The surface that this minibinder covers on Blastocystis prefoldin subunit 5 alpha is made of two helices and a neighbouring pair of strands joined by a short loop. It mixes methionines and other nonpolar residues with polar and charged ones.

Target sequence: MSTASSTAKVINLTDYSLPQLENLLQTLLAQREQAVSMLNTMKDTNEKAEKAMEALKCMKPGNENKDVLIPVSANIMVPGKVENVDHVYVSIGANYVVEKTVDDANQFFSKQKTMLDASIKSVRSQAMSLEDQLYPVRKMIEIRKLQQQQQQASAK

Starting binder, 89 residues: GKRLLFAARLMAQNFGGDDDISELFDKLISEFSKIIESVDDDDDEEVKKQAIKAIRNLPADFAKEHDDEDAVETAAFPLELLKQLIQKQ

Co-folded model of the target and the binder:
Amino acid sequence: MSTASSTAKVINLTDYSLPQLENLLQTLLAQREQAVSMLNTMKDTNEKAEKAMEALKCMKPGNENKDVLIPVSANIMVPGKVENVDHVYVSIGANYVVEKTVDDANQFFSKQKTMLDASIKSVRSQAMSLEDQLYPVRKMIEIRKLQQQQQQASAK
Amino acid sequence: GKRLLFAARLMAQNFGGDDDISELFDKLISEFSKIIESVDDDDDEEVKKQAIKAIRNLPADFAKEHDDEDAVETAAFPLELLKQLIQKQ
């Protein structure tokens, strides 16, 4: 949504033809789909952050060189050992991996979760606003179709 | 086309206000506009490909411009989310 829609302009839908209304409907549906997809991506990322913080609990002095299973994909794990429990390498996105202490990594994921929780709330509100815009467009399409039916009946 | 710009603006609205990253998103939206103008509207895969390429290089370039390694970490996460959103389209 452009920032101009924060004071959304009132559009008189009665001025739109049926093809114009159907085009507007498709645009709004696509925008709602993107907002929902973004919500799902943010929720998945929050879940990964929670799982990462849970995994970090195993990074303590008594666990150096213990055998662990290292996931290389969602369903494949390889055996390994944790040689250094004081530092981790965190994937922060865009193919960047940064070395952090365990405490710094926990702070990173906690901050990420807080930011995502706020963003999820904002995007959910925007998705609801798009739904509110869809309702009158659908009602006007229904009205235009009834008007067509009345015109065809009168011609017979 | 319009889906790409909407996704980028949605990300900028939710992440650009927390730091000095708004300039990065402004540059990205400008680059996405150029991609949309230069690529056939029917070629969604080429639009996605060029958009992801634009996202790939920006964190390092931005960090060099601002002489700030922390900018890479700050920008990388929001850009990764945008990349994932584009790839799901």

Every structure here is predicted, and every binding outcome is inferred from those models rather than measured. The binder meets the target with helices 1, 3 and 4. Each variant mutates the best binder so far, called the parent sequence.

A7S/E73I changes Ala7 in helix 1, which grazes target Gln34, and Glu73 in helix 4, which lies against target Ile92 and forms a salt bridge with Lys100. In prediction, the variant looks like a worse binder than the parent sequence. It finds no reliable placement on the target. The lost charge pair is a plausible cause, though either mutation could contribute.

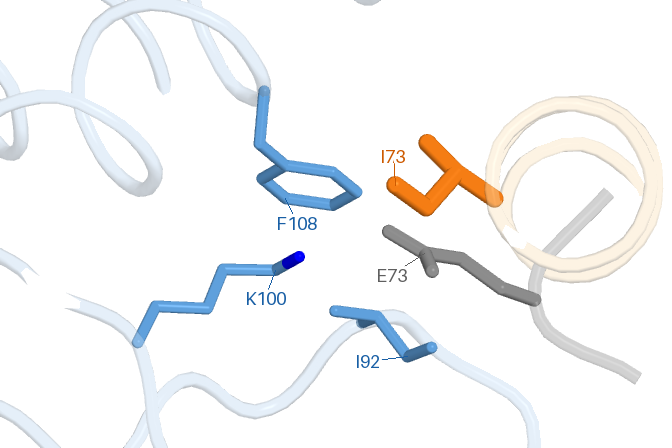
E73I near target Ile92, Lys100 and Phe108, with the old side chain gray, the new one orange and target residues blue. Only one of the repeated predictions is pictured each time, with dashes for its possible hydrogen bonds; only those that persist from model to model count as bonds in the text.

M11K/E80Q/L85Q alters Met11 in helix 1, which rests on target Met38, and two helix 4 residues. Glu80 touches target Gly93 and hydrogen-bonds to the Ala94 backbone, while Leu85 covers target Ser37 and Met38. Predicted affinity decreases relative to the parent sequence, and the binding mode becomes uncertain. A lysine charge beside nonpolar target Met38 may be costly, but its effect is not isolated.

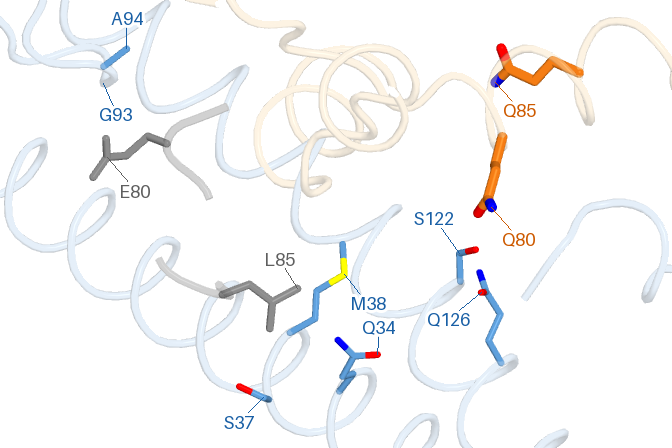
L85Q and E80Q, laid onto the earlier design's pose, with target Ser37, Met38, Gly93 and Ala94.

P59Y replaces a helix 3 proline that sits against target Tyr96. Swapped into the parent sequence, it is predicted to boost binding, and it is carried forward. Tyr59 contacts both Ala94 and Tyr96 of the target, and binder Lys88 gains a salt bridge to target Asp44, although binder Val72 and Gln84 lose contacts. The ring probably covers the target loop more fully, and removing proline may also steady the helix.

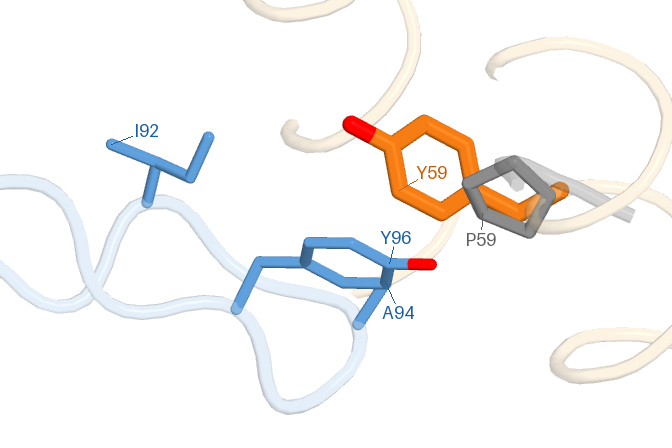
P59Y with target Ile92, Ala94 and Tyr96.

E73G removes the side chain that touches target Ile92 and pairs with Lys100. The modelled variant looks like a worse binder than the parent sequence, with no dependable docking position. This single mutation suggests that the glutamate's contacts matter, though glycine may also loosen helix 4.

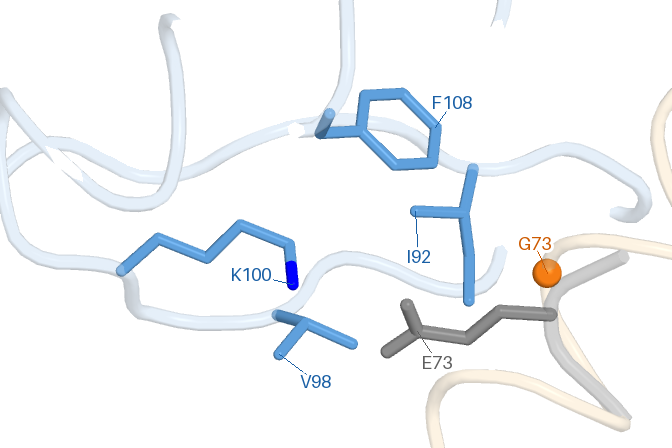
E73G with target Ile92, Val98, Lys100 and Phe108.

E80N/L81H changes neighbours in helix 4: Glu80, which meets the target loop at Gly93 and Ala94, and Leu81, which leans on target Thr45. With the parent sequence as reference, computed affinity falls. No well-defined complex emerges. Asparagine may be too short to reach the loop backbone, and histidine may be too polar to stand in for leucine.

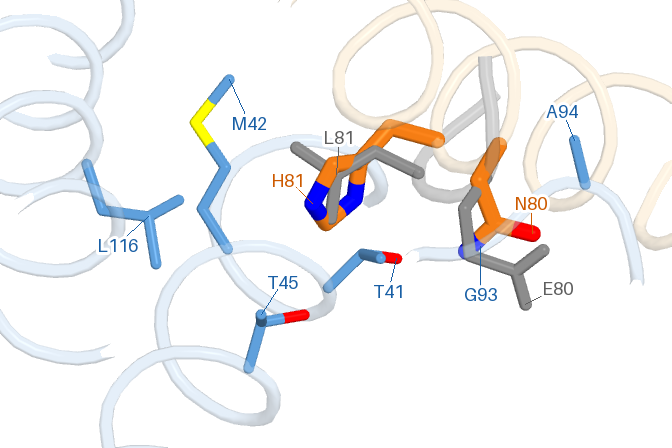
L81H and E80N with target Thr41, Met42, Thr45, Gly93, Ala94 and Leu116.

F77Y adds a hydroxyl to the helix 4 ring lodged among target Thr45, Gln112, Met115 and Leu116. The mutation greatly boosts predicted binding and joins the parent sequence. Tyr77 hydrogen-bonds to target Thr45 and lies against it and Leu116. Binder Asn14 gains contacts with target Ser119 and Val123, and binder Arg3 with target Ala30, while some helix 4 contacts disappear. The benefit may come from a better seating of the whole interface, so the new hydrogen bond need not be the cause.

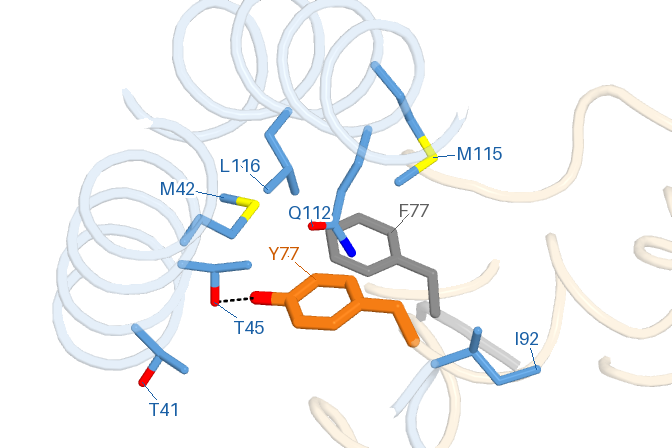
F77Y among target Thr45, Gln112, Met115 and Leu116.

F6Q/N14L/K83I replaces Phe6, which lies across target Gln31 and Gln34; Asn14, which hydrogen-bonds to target Ser119, Ser122 and Gln126; and Lys83, which brushes target Asn95. The variant is predicted to be a worse binder than the parent sequence. Gln6 scarcely reaches the two glutamines, Leu14 trades hydrogen bonds for packing against target Met38, Ser119 and Val123, and Ile83 makes no lasting contact. Lost ring packing and lost polar bonds in helix 1 are both plausible causes.

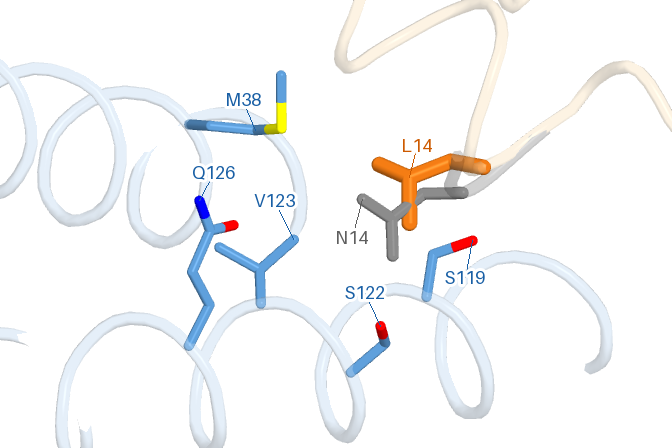
N14L with target Met38, Ser119, Ser122, Val123 and Gln126.

A63V enlarges a helix 3 alanine that only skims target Tyr96. Predicted affinity is maintained, and the parent sequence stays as it is. Val63 makes fuller contact with that ring, but the extra packing apparently adds little.

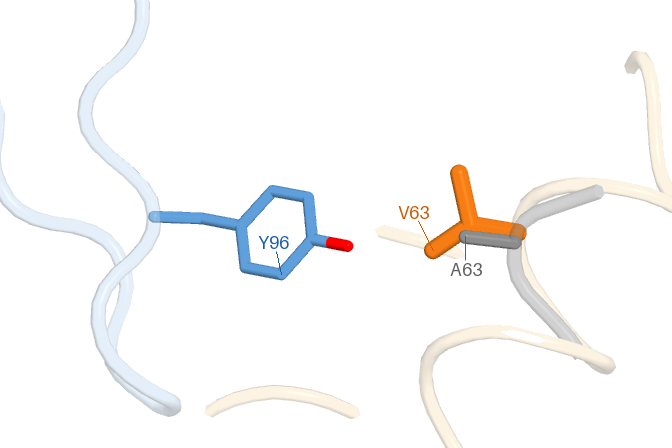
A63V beside target Tyr96.

R3P replaces an arginine near the start of helix 1 that touches target Ala30 and Gln34, forms a salt bridge with Glu33 and makes a backbone hydrogen bond with Gln34. Placed in the parent sequence, it does not appreciably alter predicted binding and is not adopted. Pro3 keeps only the backbone bond, and binder Lys88 gains a hydrogen bond to target Ser37. The arginine's salt bridge seems dispensable, and proline is often tolerated in a helix's first turn.

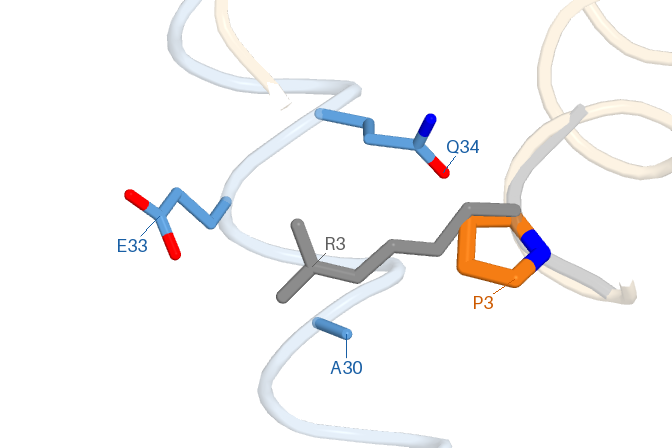
R3P with target Ala30, Glu33 and Gln34.

R3E/A63G/A76Y reverses the charge facing target Glu33, trims the alanine near target Tyr96, and enlarges Ala76, which sits in helix 4 against target Ile92 and Gly93. In the models, this looks like a far worse binder than the parent sequence, and its position on the target is unresolved. Tyrosine may not fit so close to the loop, and like-charge repulsion or a more flexible helix 3 could add to the cost.

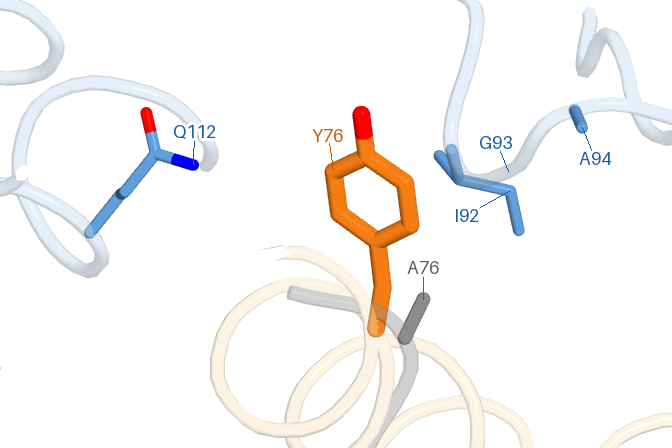
A76Y with target Ile92, Gly93, Ala94 and Gln112.

R3H/A7H/Y77F changes Arg3 and Ala7, both next to target Gln34, and removes the hydroxyl bonded to target Thr45. Expected affinity drops sharply from that of the parent sequence. Both histidines contact target Gln34, His7 with a hydrogen bond, and Phe77 meets target Thr45, Gln112 and Leu116. Binder Asn14 loses its links to target Ser119, Val123 and Gln126. Undoing the favourable F77Y probably explains part of the drop, and bulk at position 7 may also shift helix 1.

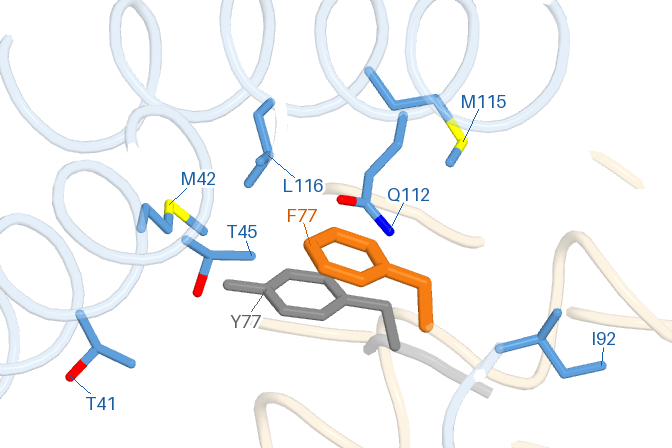
Y77F among target Thr45, Gln112, Met115 and Leu116.

R3P/Y77L removes the arginine paired with target Glu33 and the tyrosine that contacts target Thr45 and Leu116. Swapped into the parent sequence, the pair boosts predicted binding, and both mutations are kept. Pro3 stays on target Gln34, and Leu77 nestles against target Gln112, Met115 and Leu116. Binder Leu10, Met11 and Thr74 gain contacts with target Val123, Met42 and Lys111 respectively, while binder Asn14 loses the same links as in the previous variant. Since R3P alone is neutral, leucine is the likely source of the gain, suggesting that fit at position 77 matters more than a hydrogen bond.

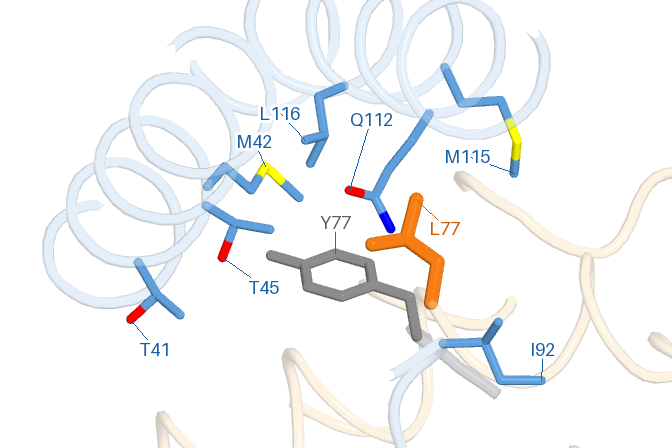
Y77L among target Thr45, Gln112, Met115 and Leu116.

M11L/D42S/R56Y changes Met11, which rests on target Met38 and Met42; Asp42, a loop residue with no stable target contact; and Arg56 in helix 3, which grazes target Asn95. The variant looks like a better binder in prediction and becomes the parent sequence. Leu11 retains contact with target Met38, Ser42 remains unengaged, and Tyr56 lies against target Ala94 and Asn95. A second ring over the target loop is an appealing explanation, but no mutation here is tested alone.

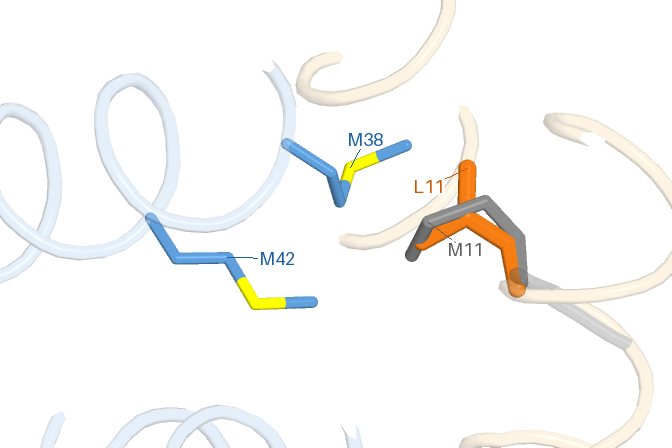
M11L with target Met38 and Met42.

F6N/N14Q/E73K alters the ring on target Gln31 and Gln34, the asparagine bonded to target Ser122, and the glutamate paired with target Lys100. Computed affinity decreases steeply relative to the parent sequence. Asn6 touches only target Gln34, Gln14 keeps the serine bond and reaches target Val123, and Lys73 puts a positive charge beside target Lys100. Binder Asp70 also loses its salt bridge to target Lys111. Repulsion would agree with the other losses at position 73, though removing Phe6 may contribute.

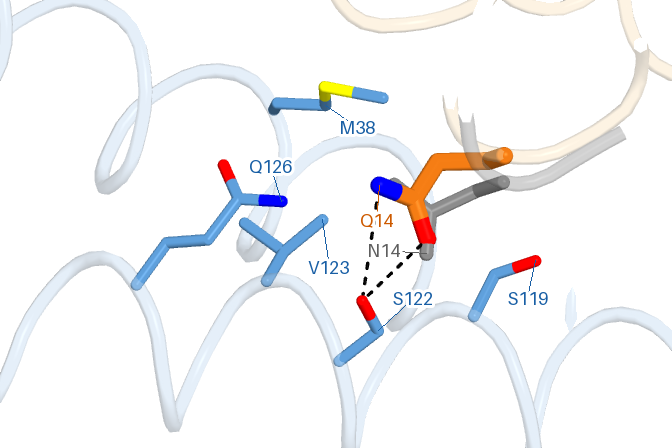
N14Q with target Met38, Ser119, Ser122, Val123 and Gln126.

L5V/A76G shrinks Leu5 in helix 1, which has no persistent target contact, and Ala76, which sits on target Ile92 and Gly93. These mutations leave modelled binding about the same, so the parent sequence is retained. Val5 stays unengaged, and Gly76 only brushes the target from Ile92 to Ala94. The alanine may be useful more for its small size than for its packing.

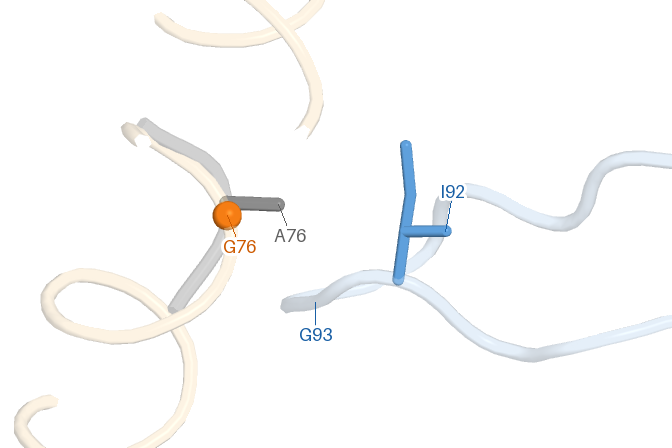
A76G with target Ile92 and Gly93.

L85E puts an acid in place of the leucine covering target Ser37 and Met38. The variant is predicted to be neither a better nor a worse binder than the parent sequence, and it is not kept. Glu85 preserves that packing and hydrogen-bonds to target Ser37, Thr41 and the Met38 backbone. These bonds may just repay the cost of drawing a charge out of water.

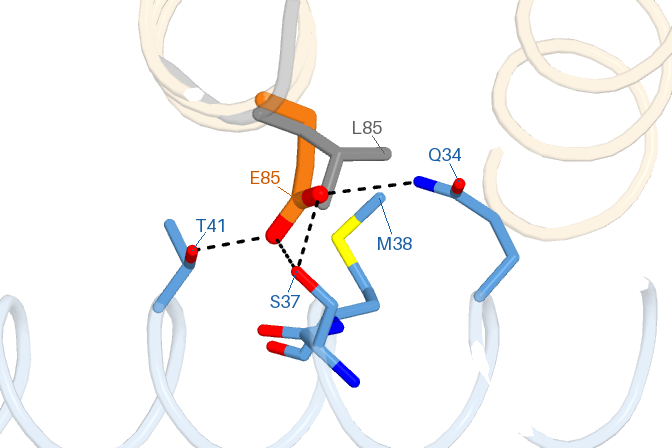
L85E with target Gln34, Ser37, Met38 and Thr41.

A7N enlarges a helix 1 alanine in light contact with target Gln34 and Met38. Predicted affinity falls far below that of the parent sequence. The models give no trustworthy complex, so contacts cannot explain the loss directly. A larger, polar side chain probably lacks room where helix 1 approaches the target.

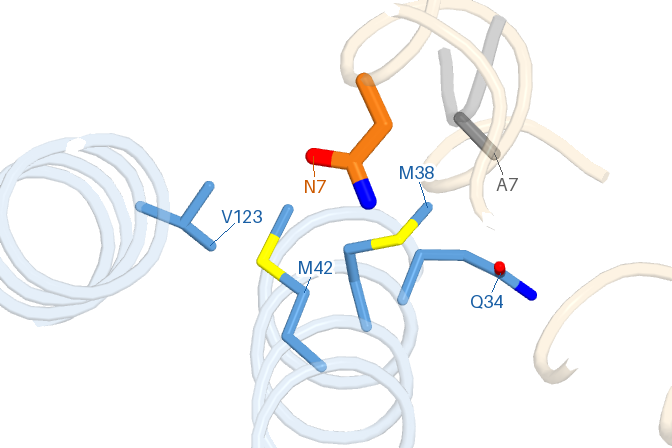
A7N, laid onto the earlier design's pose, with target Gln34, Met38, Met42 and Val123.

The best design overall carries R3P/M11L/D42S/R56Y/P59Y/F77L. It is predicted to bind far better than the starting binder, and its interface is modelled with confidence.

Final binder: GKPLLFAARLLAQNFGGDDDISELFDKLISEFSKIIESVDDSDDEEVKKQAIKAIYNLYADFAKEHDDEDAVETAALPLELLKQLIQKQ

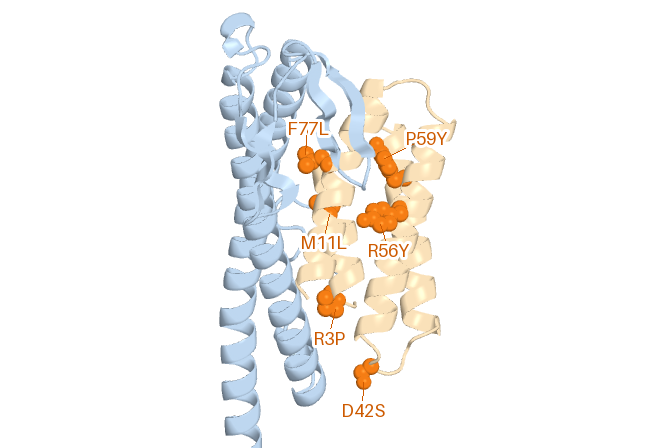
The whole final complex, with the target pale blue, the binder pale orange and side chains that differ from the start as orange spheres.

Against the target's helices, the predictions favor a leucine-rich binder face. Leu77 fits target Gln112, Met115 and Leu116, Leu81 lies by target Met42 and Thr45, and Leu10, Leu11 and Leu85 surround target Met38. At position 77, tyrosine does much better than phenylalanine, and leucine appears better still. Over the target's Ala94 to Tyr96 stretch, they favor tyrosine at binder position 59 and, less certainly, at 56.

They also favor keeping binder Glu73 opposite target Lys100, since every variant that replaces it fares worse. Phe6 on target Gln31 and Gln34, Asn14 bonded to target Ser122, and Glu80 bonded to the target loop look worth preserving, although, like Leu81, they are only changed alongside other residues.

Binder position 7, and probably 76, should stay small, as a residue with modest contacts may still have no room to grow. Proline at 3, valine at 63 and glutamate at 85 are tolerated without a predicted gain. The changes to avoid are bulk at the small positions, loss or reversal of the charge at 73 and, more tentatively, charged or polar side chains at 11 and 81.